Mutating a nanobody against a gammaproteobacterial carrier protein

The target was a carrier protein from Gammaproteobacteria: MRIQLRELWQALLPGEQFEDTTPFHEAGGSSLALMRLFMRGMKVFGVRLEISQYPQLQSIEQQARYILAARKDGSDA

The starting nanobody, numbered sequentially rather than by an antibody scheme, was: QLQLVESGGGLVQAGGSMRLSCAASRNTANMLMGWHRQAPGKQRELVAKIFFNYIDYADSVKGRFTISRDNTKNTVYLQMNSLKVEDTAVYYCAADDLMDDLLYWGQGTQVTVSS

The predicted pose of the binder on its target:
Amino acid sequence: MRIQLRELWQALLPGEQFEDTTPFHEAGGSSLALMRLFMRGMKVFGVRLEISQYPQLQSIEQQARYILAARKDGSDA
Amino acid sequence: QLQLVESGGGLVQAGGSMRLSCAASRNTANMLMGWHRQAPGKQRELVAKIFFNYIDYADSVKGRFTISRDNTKNTVYLQMNSLKVEDTAVYYCAADDLMDDLLYWGQGTQVTVSS
């Protein structure tokens, strides 16, 4: 899951360097790029992502943890 | 512009296997690729999708269908095993160019599973 998130980030932040713990805005992400990241994440992973969640979903690590949990709950429901 | 051409559909008996192919007119390695199907009188539904090494399936096909891709041929496959009559549908290949937010569809290939 982190691999796919890293690919989505790289597509939106070409030439930027970041770690899995780097906040998206600190990696050079704009508000528009964040909206695109979440829309693409919903398409790829099939989970709901809302911009209001960004304070808890700033990094690849945080996003991956949330998406994994959200998919697990959806699968059991 | 991207063109997708499905092939490999046809008539098969229940319990049989079939492999669908989706040839793309250009590189799709960084796209979200998928197979959808539409049975008569039903809405089109997702069957399987692939993005790099992330793969997901509809619950109804898990364990029976396998999506794969060969990026050197710009081709995505759907291996369908243990086919059931309810798998009868037109199967469509889709490519989501996440870079440009463009969704492309093939013309579809008919899969008919007889009892």

All structures here were computed rather than measured, and every effect on binding should be read as a prediction.

The first mutant combined L32Y and F51M. In the starting nanobody, which served as the baseline, L32 of CDR1 lay against target K43 and V44, and F51 of CDR2 against target Q4, L8 and V44. Predicted affinity was much lower, and the baseline was kept. The mutant could not be placed reliably on the target. Reshaping two side chains around V44 may have spoiled their shared fit.

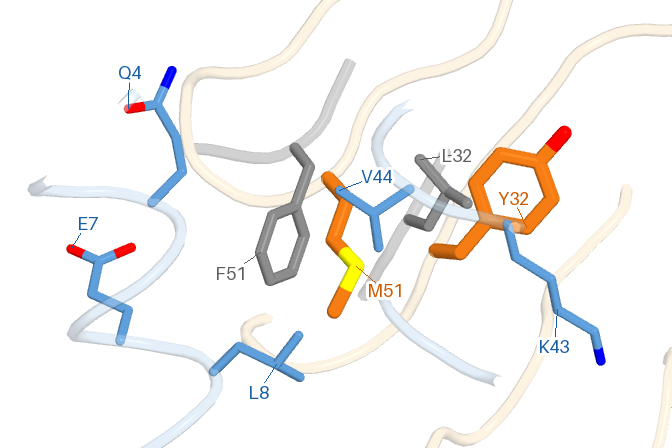
Binder mutations F51M and L32Y are shown with old side chains in gray, new ones in orange, and target Q4, E7, L8, K43 and V44 in blue. Dashes in these pictures mark polar contacts in a single prediction; the text counts only contacts that most of the models share.

Next came N53H and M99W. Binder N53 had formed a hydrogen bond with target Q4, and the backbone of M99 in CDR3 had formed one with target R40. The pair ranked far lower and was dropped. Its binding mode was uncertain. A backbone bond needs no particular side chain, so the old contacts did not reveal what tryptophan contributed.

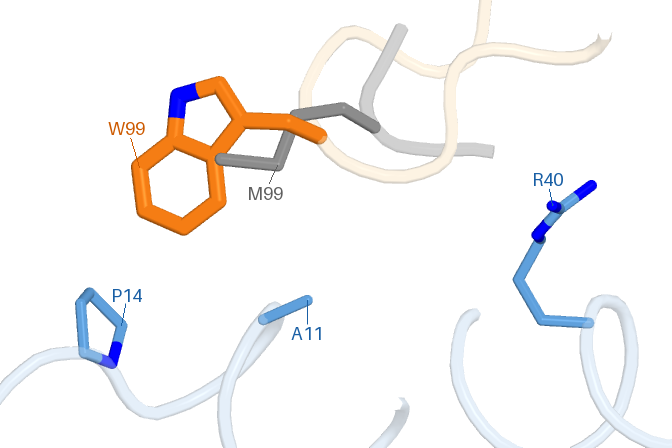
Binder M99W is shown with target A11, P14 and R40.

K49E and D101W altered two charged residues: binder K49 had hydrogen-bonded to the backbone of target K43 and V44, while D101 had formed a salt bridge with target R40. These mutations were predicted to destabilize the complex greatly and were discarded. No dependable arrangement emerged. Glutamate cannot donate hydrogen bonds to backbone carbonyls and tryptophan has no negative charge, so both interactions were probably lost.

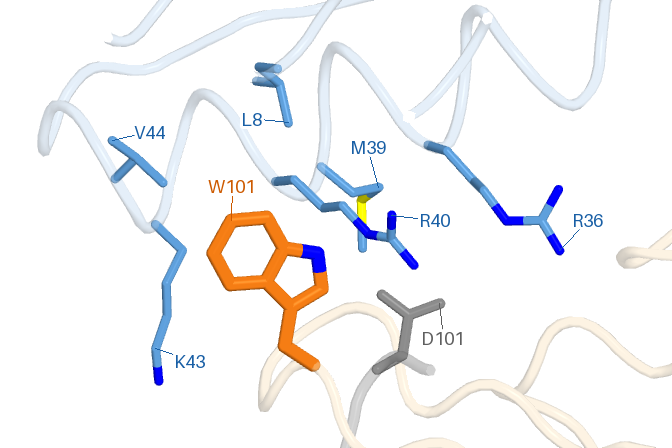
Binder D101W appears with target residues including R36, R40 and K43.

Y54G was paired with L98K. Binder Y54 had rested on target Q4, V44 and F45 and hydrogen-bonded to R71; binder L98 had touched target R40 and K43, with a backbone hydrogen bond to R40. The mutant ranked far below the baseline, and its placement was doubtful. Glycine removed a broad contact surface, and lysine may have been repelled by the two basic target residues.

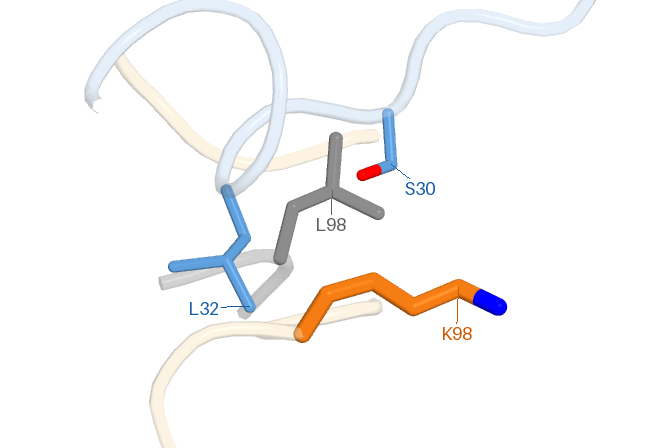
Binder L98K is drawn with target S30 and L32, the old binder overlaid on the new pose.

Another mutant carried F52K and L98D. Binder F52 had contacted target E7, and L98 had leaned on target R40 and K43. Predicted affinity was far lower, so neither mutation was retained. The model settled on no clear geometry. Although both new charges looked complementary to their neighbors, the old residues may have mattered for nonpolar contact with the carbon portions of those charged side chains.

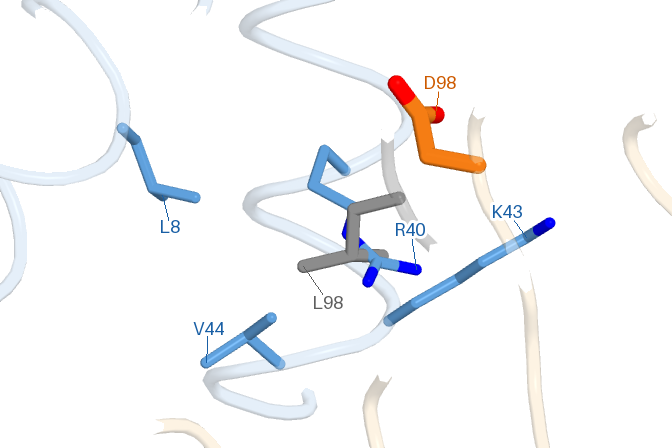
Binder L98D is shown with target L8, R40, K43 and V44.

Y54Q and D96Q replaced the binder tyrosine that met target Q4, V44, F45 and R71 and the aspartate that formed a salt bridge with target K43. A much lower ranking left the baseline unchanged. New contacts could not be assigned with confidence. Glutamine can form hydrogen bonds, but it presumably substituted poorly for an aromatic face, a negative charge, or both.

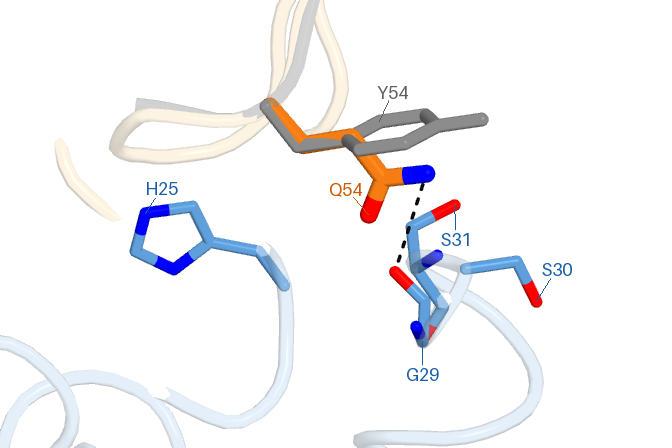
Binder Y54Q appears with target H25, G29, S30 and S31, the old binder superimposed on the new pose.

L32R and D101S changed the binder leucine beside target K43 and V44 and the aspartate paired with target R40. Together they were predicted to destabilize the complex severely, and they were set aside. The modeled position was unreliable. Adding a positive charge while removing a negative one probably suited this basic stretch of the target poorly.

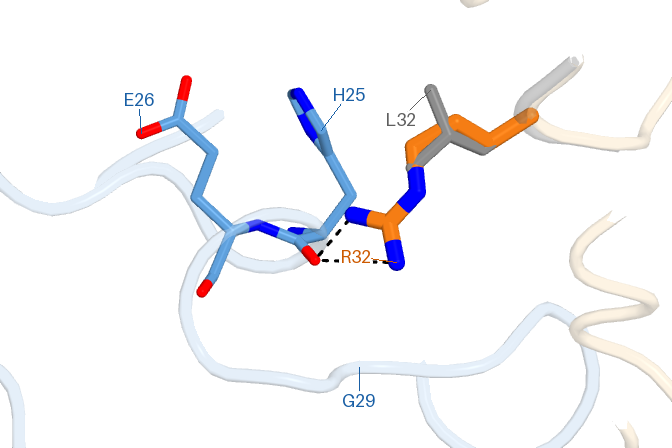
Binder L32R is drawn with target H25, E26 and G29, the old binder laid over the new pose.

F51N was then combined with L98D. Binder F51 had covered target Q4, L8 and V44, and L98 had adjoined target R40 and K43. This mutant ranked far lower than the baseline and found no convincing fit. Two smaller, polar side chains likely gave up nonpolar contact while being more costly to remove from water.

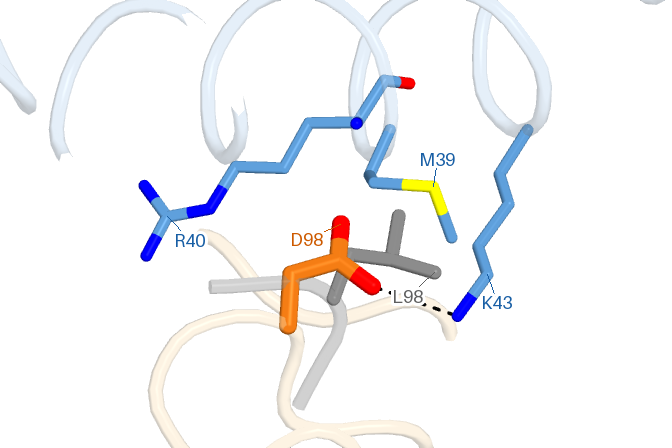
Binder L98D is shown with target M39, R40 and K43, the old binder overlaid on the new pose.

Y54S and L98T put small hydroxyl-bearing residues where the binder had met target Q4, V44, F45 and R71, and target R40 and K43, respectively. Predicted affinity fell far below that of the baseline, with no trustworthy structure. Serine was probably too short to reproduce tyrosine's packing or its reach to R71, though threonine may also have contributed.

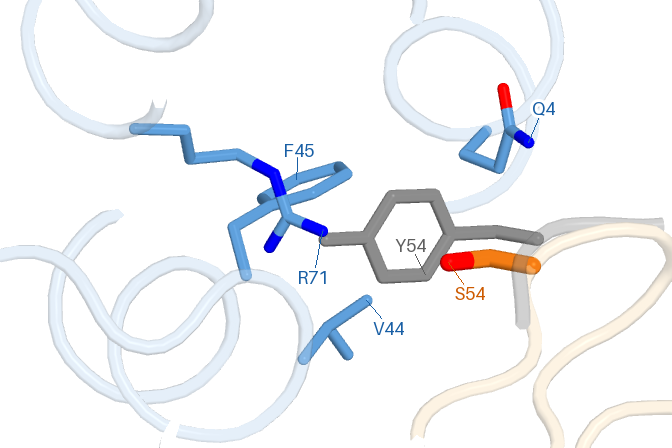
Binder Y54S appears with target Q4, V44, F45 and R71.

K49E and M99W were tried together. Binder K49 had bonded to the target backbone at K43 and V44, and the backbone of M99 to target R40. The combination ranked much lower and was not kept. Its orientation remained unresolved. Exposed carbonyls at the end of a helix generally favor a positive neighbor, making the charge reversal a plausible cause, although it was not isolated.

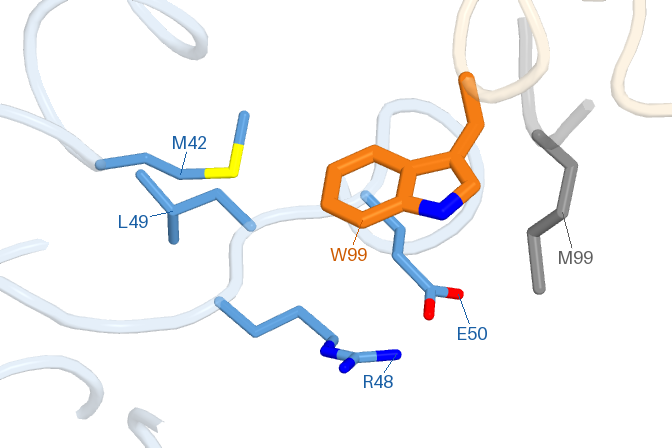
Binder M99W is drawn with target M42, R48, L49 and E50, the old binder superimposed on the new pose.

Y54R and D101G replaced the binder's hydrogen-bond partner for target R71 and its salt-bridge partner for target R40. Strong destabilization of the complex was predicted, and the baseline stood. No contacts could be read securely. The new arginine may have repelled R71, while glycine offered no charge to balance R40.

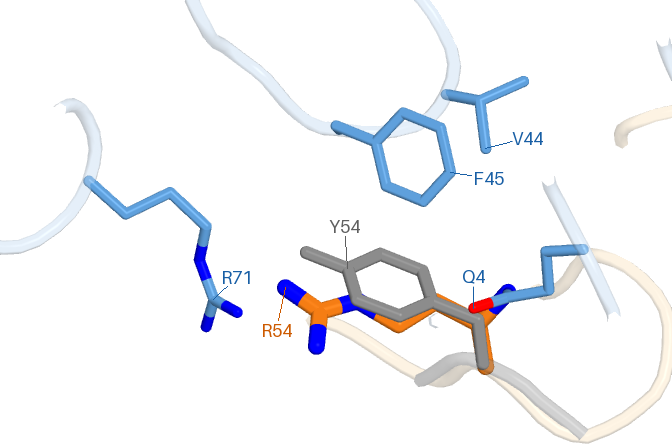
Binder Y54R is shown with target Q4, V44, F45 and R71.

F51M and D101M exchanged the binder ring on target Q4, L8 and V44, and the carboxylate at target R40, for methionines. Predicted affinity was much lower than for the baseline, and the binding geometry was ill defined. Methionine is hydrophobic but flexible and uncharged, so the loss could have reflected the missing flat ring, the missing salt bridge, or both.

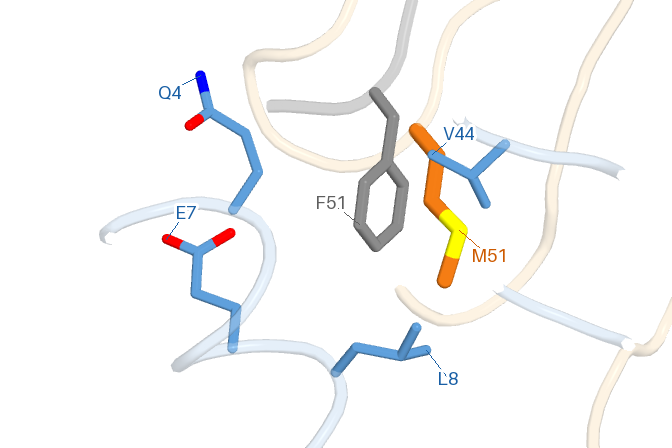
Binder F51M appears with target Q4, E7, L8 and V44.

F51Y and F52L changed adjacent binder residues, the first of which had touched target Q4, L8 and V44 and the second target E7. The mutant ranked higher and became the baseline. Y51 preserved the contacts of phenylalanine. L52 lay against both Q4 and E7 and made a backbone hydrogen bond to Q4, while binder N53 lost its own bond to that residue. Keeping a ring at 51 beside a smaller nonpolar residue may have let the loop settle better against the target helix, but neither mutation could be credited alone.

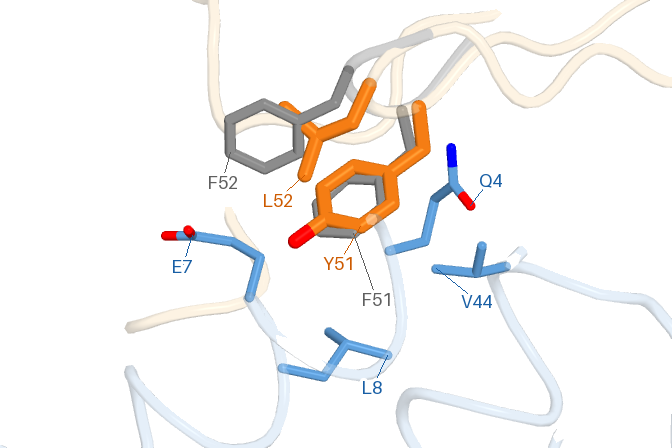
Binder F51Y and F52L are shown with target Q4, E7, L8 and V44.

Y54I and D96W were made on this baseline, in which binder Y54 contacted target Q4, V44, F45 and R71 and hydrogen-bonded to the last, and D96 paired with target K43. The mutant ranked far lower and was discarded. It had no well-supported placement. Hydrophobic bulk apparently could not make up for the tyrosine's shape and hydroxyl together with the aspartate's charge.

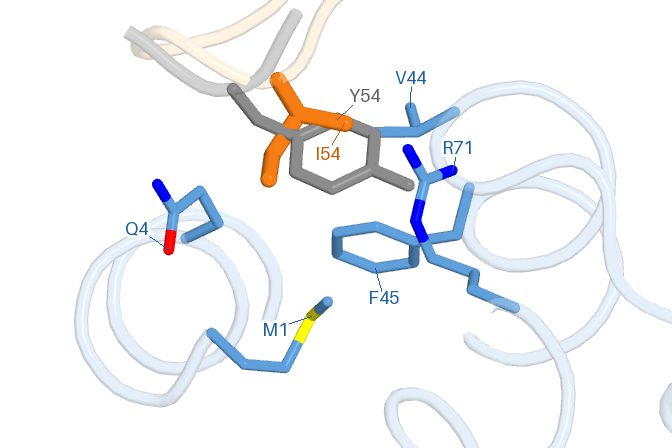
Binder Y54I is drawn with target M1, Q4, V44, F45 and R71.

L32Y and L98F enlarged two binder leucines. L32 had touched target K43 and V44, and L98 had rested against target R40 and bonded to it through the backbone. Predicted affinity was lower, so both leucines stayed. Y32 kept the same neighbors, and F98 kept its R40 interactions while also reaching target L8 and V44, but binder M99 lost its backbone bond to R40. The larger rings may have shifted CDR3 at a cost that the added contact did not repay.

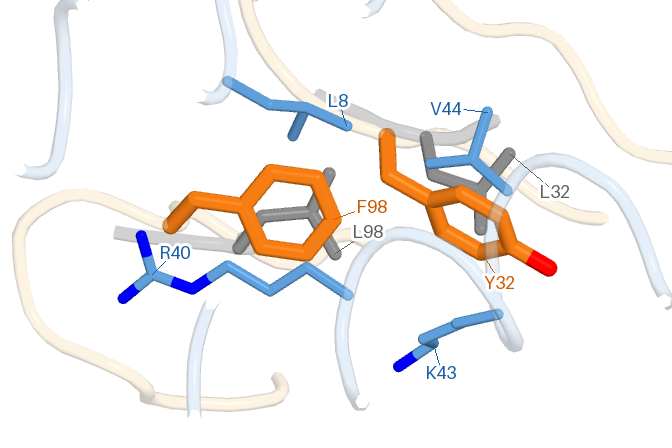
Binder L98F and L32Y appear with target L8, R40, K43 and V44.

L52Q was paired with D101E. Binder L52 had contacted target Q4 and E7, with a backbone bond to Q4, and in this baseline D101 formed salt bridges with both target R40 and K43. The mutations were predicted to destabilize the complex greatly and were dropped. Q52 still met Q4 and E7 but lacked the hydrogen bond, while E101 lost both bridges and only grazed target R36. This suggested that the position of the carboxylate mattered as well as its charge, although L52Q may have shared in the loss.

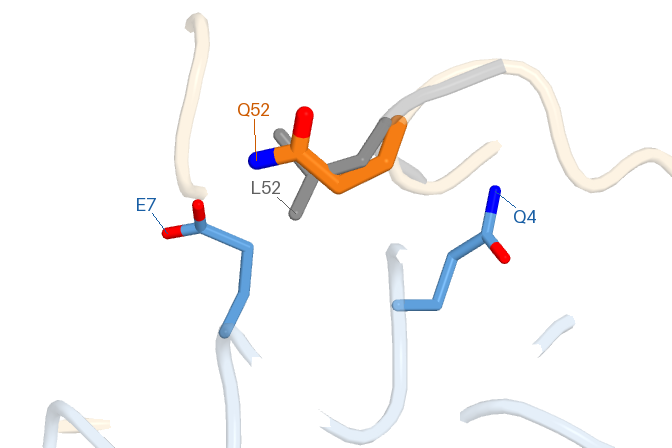
Binder L52Q is shown with target Q4 and E7.

Y54W and D56S altered both binder partners of target R71: the tyrosine that hydrogen-bonded to it while covering Q4, V44 and F45, and the aspartate that formed a salt bridge with it. The mutant ranked far below the baseline. W54 lay against target M1, Q4, F45 and R71 without the V44 contact or the hydrogen bond, S56 scarcely reached R71, and binder M99 lost its backbone bond to target R40. Depriving R71 of both polar interactions was a likely cause.

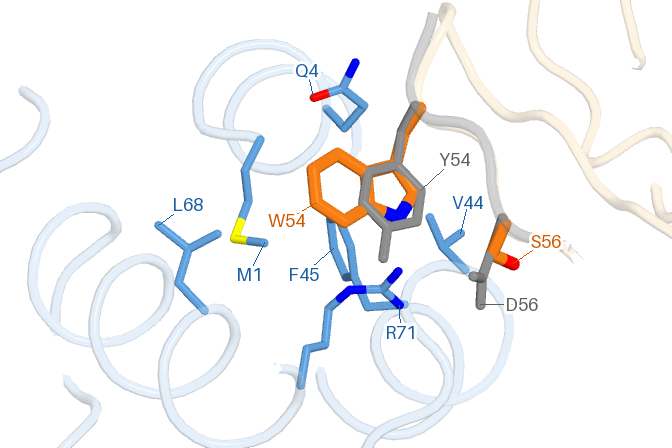
Binder Y54W and D56S are drawn with target M1, Q4, V44, F45, L68 and R71.

Y54L and D96Y replaced the binder ring spanning target Q4, V44, F45 and R71 and the acid paired with target K43. Predicted affinity was far lower, and the baseline was retained. The model gave no firm position for the nanobody. As with the other mutants at these two positions, the loss of the ring could not be separated from the loss of the salt bridge.

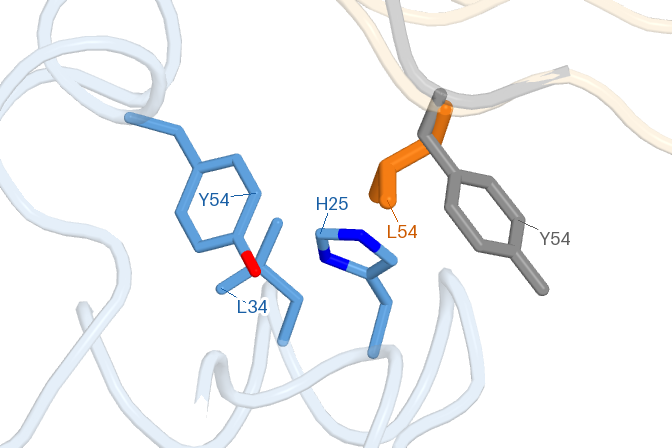
Binder Y54L appears with the target's H25, L34 and Y54, the old binder laid over the new pose.

N30K and D100N changed binder N30 in CDR1, which had only brushed target E7, and D100 in CDR3, which had no consistent target contact. The pair was predicted to stabilize the complex and was carried forward. K30 lay against E7 and formed a salt bridge with it, while N100 still had no steady partner. The new ion pair was the most evident explanation, but an indirect effect of removing the charge at 100 could not be excluded.

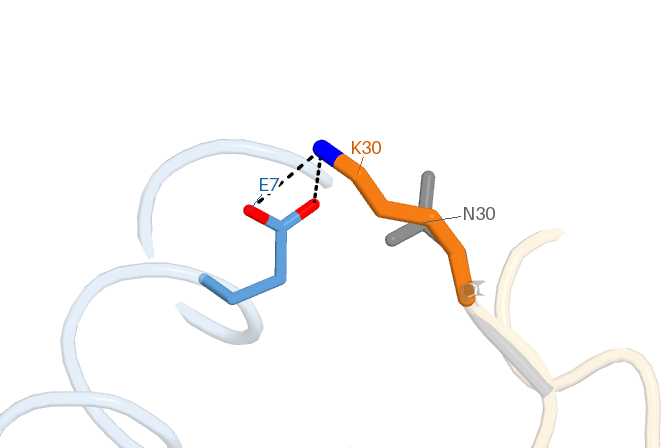
Binder N30K is shown with target E7.

The best design overall carried N30K, F51Y, F52L and D100N and ranked far higher than the starting nanobody. Its sequence was: QLQLVESGGGLVQAGGSMRLSCAASRNTAKMLMGWHRQAPGKQRELVAKIYLNYIDYADSVKGRFTISRDNTKNTVYLQMNSLKVEDTAVYYCAADDLMNDLLYWGQGTQVTVSS

Its interface was predicted with moderate confidence. In this model, binder M99 rested on target A11, and the backbone hydrogen bonds seen earlier from binder L52 and M99 were absent, so explanations resting on those bonds remained tentative.

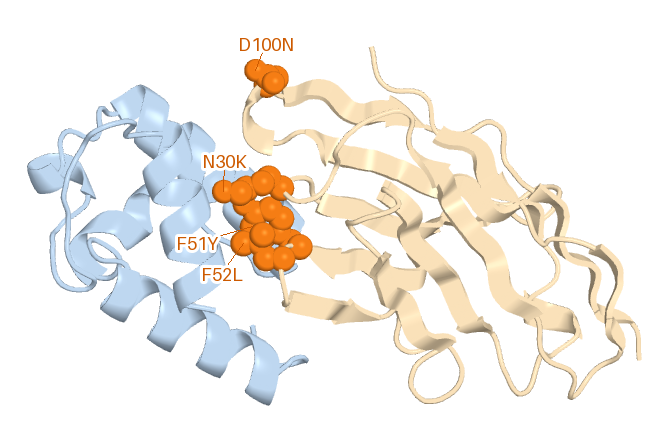
The whole final complex is shown with the target in pale blue, the binder in pale orange, and side chains that differ from the start as orange spheres.

The predictions favored a binder that covered target L8, V44, F45 and neighboring Q4 with aromatic rings at 51 and 54, the tyrosine at 54 also hydrogen-bonding to target R71. Leucines at binder 32, 52 and 98 completed the packing. Around these, the favored design placed complementary charges: binder D56 at target R71, D96 at K43, D101 at R40 and K30 at E7, with binder K49 donating hydrogen bonds to the target backbone at K43 and V44.

Because every mutant changed two residues, these preferences were inferred from combinations. The predictions disfavored mutants that removed the rings at 51 or 54, made the leucines polar or charged, enlarged 32 and 98 together, reversed the charge at 49, or replaced the salt-bridging aspartates, even with glutamate at 101. They favored keeping that core intact, with modest changes of shape in CDR2 and a positive partner for target E7.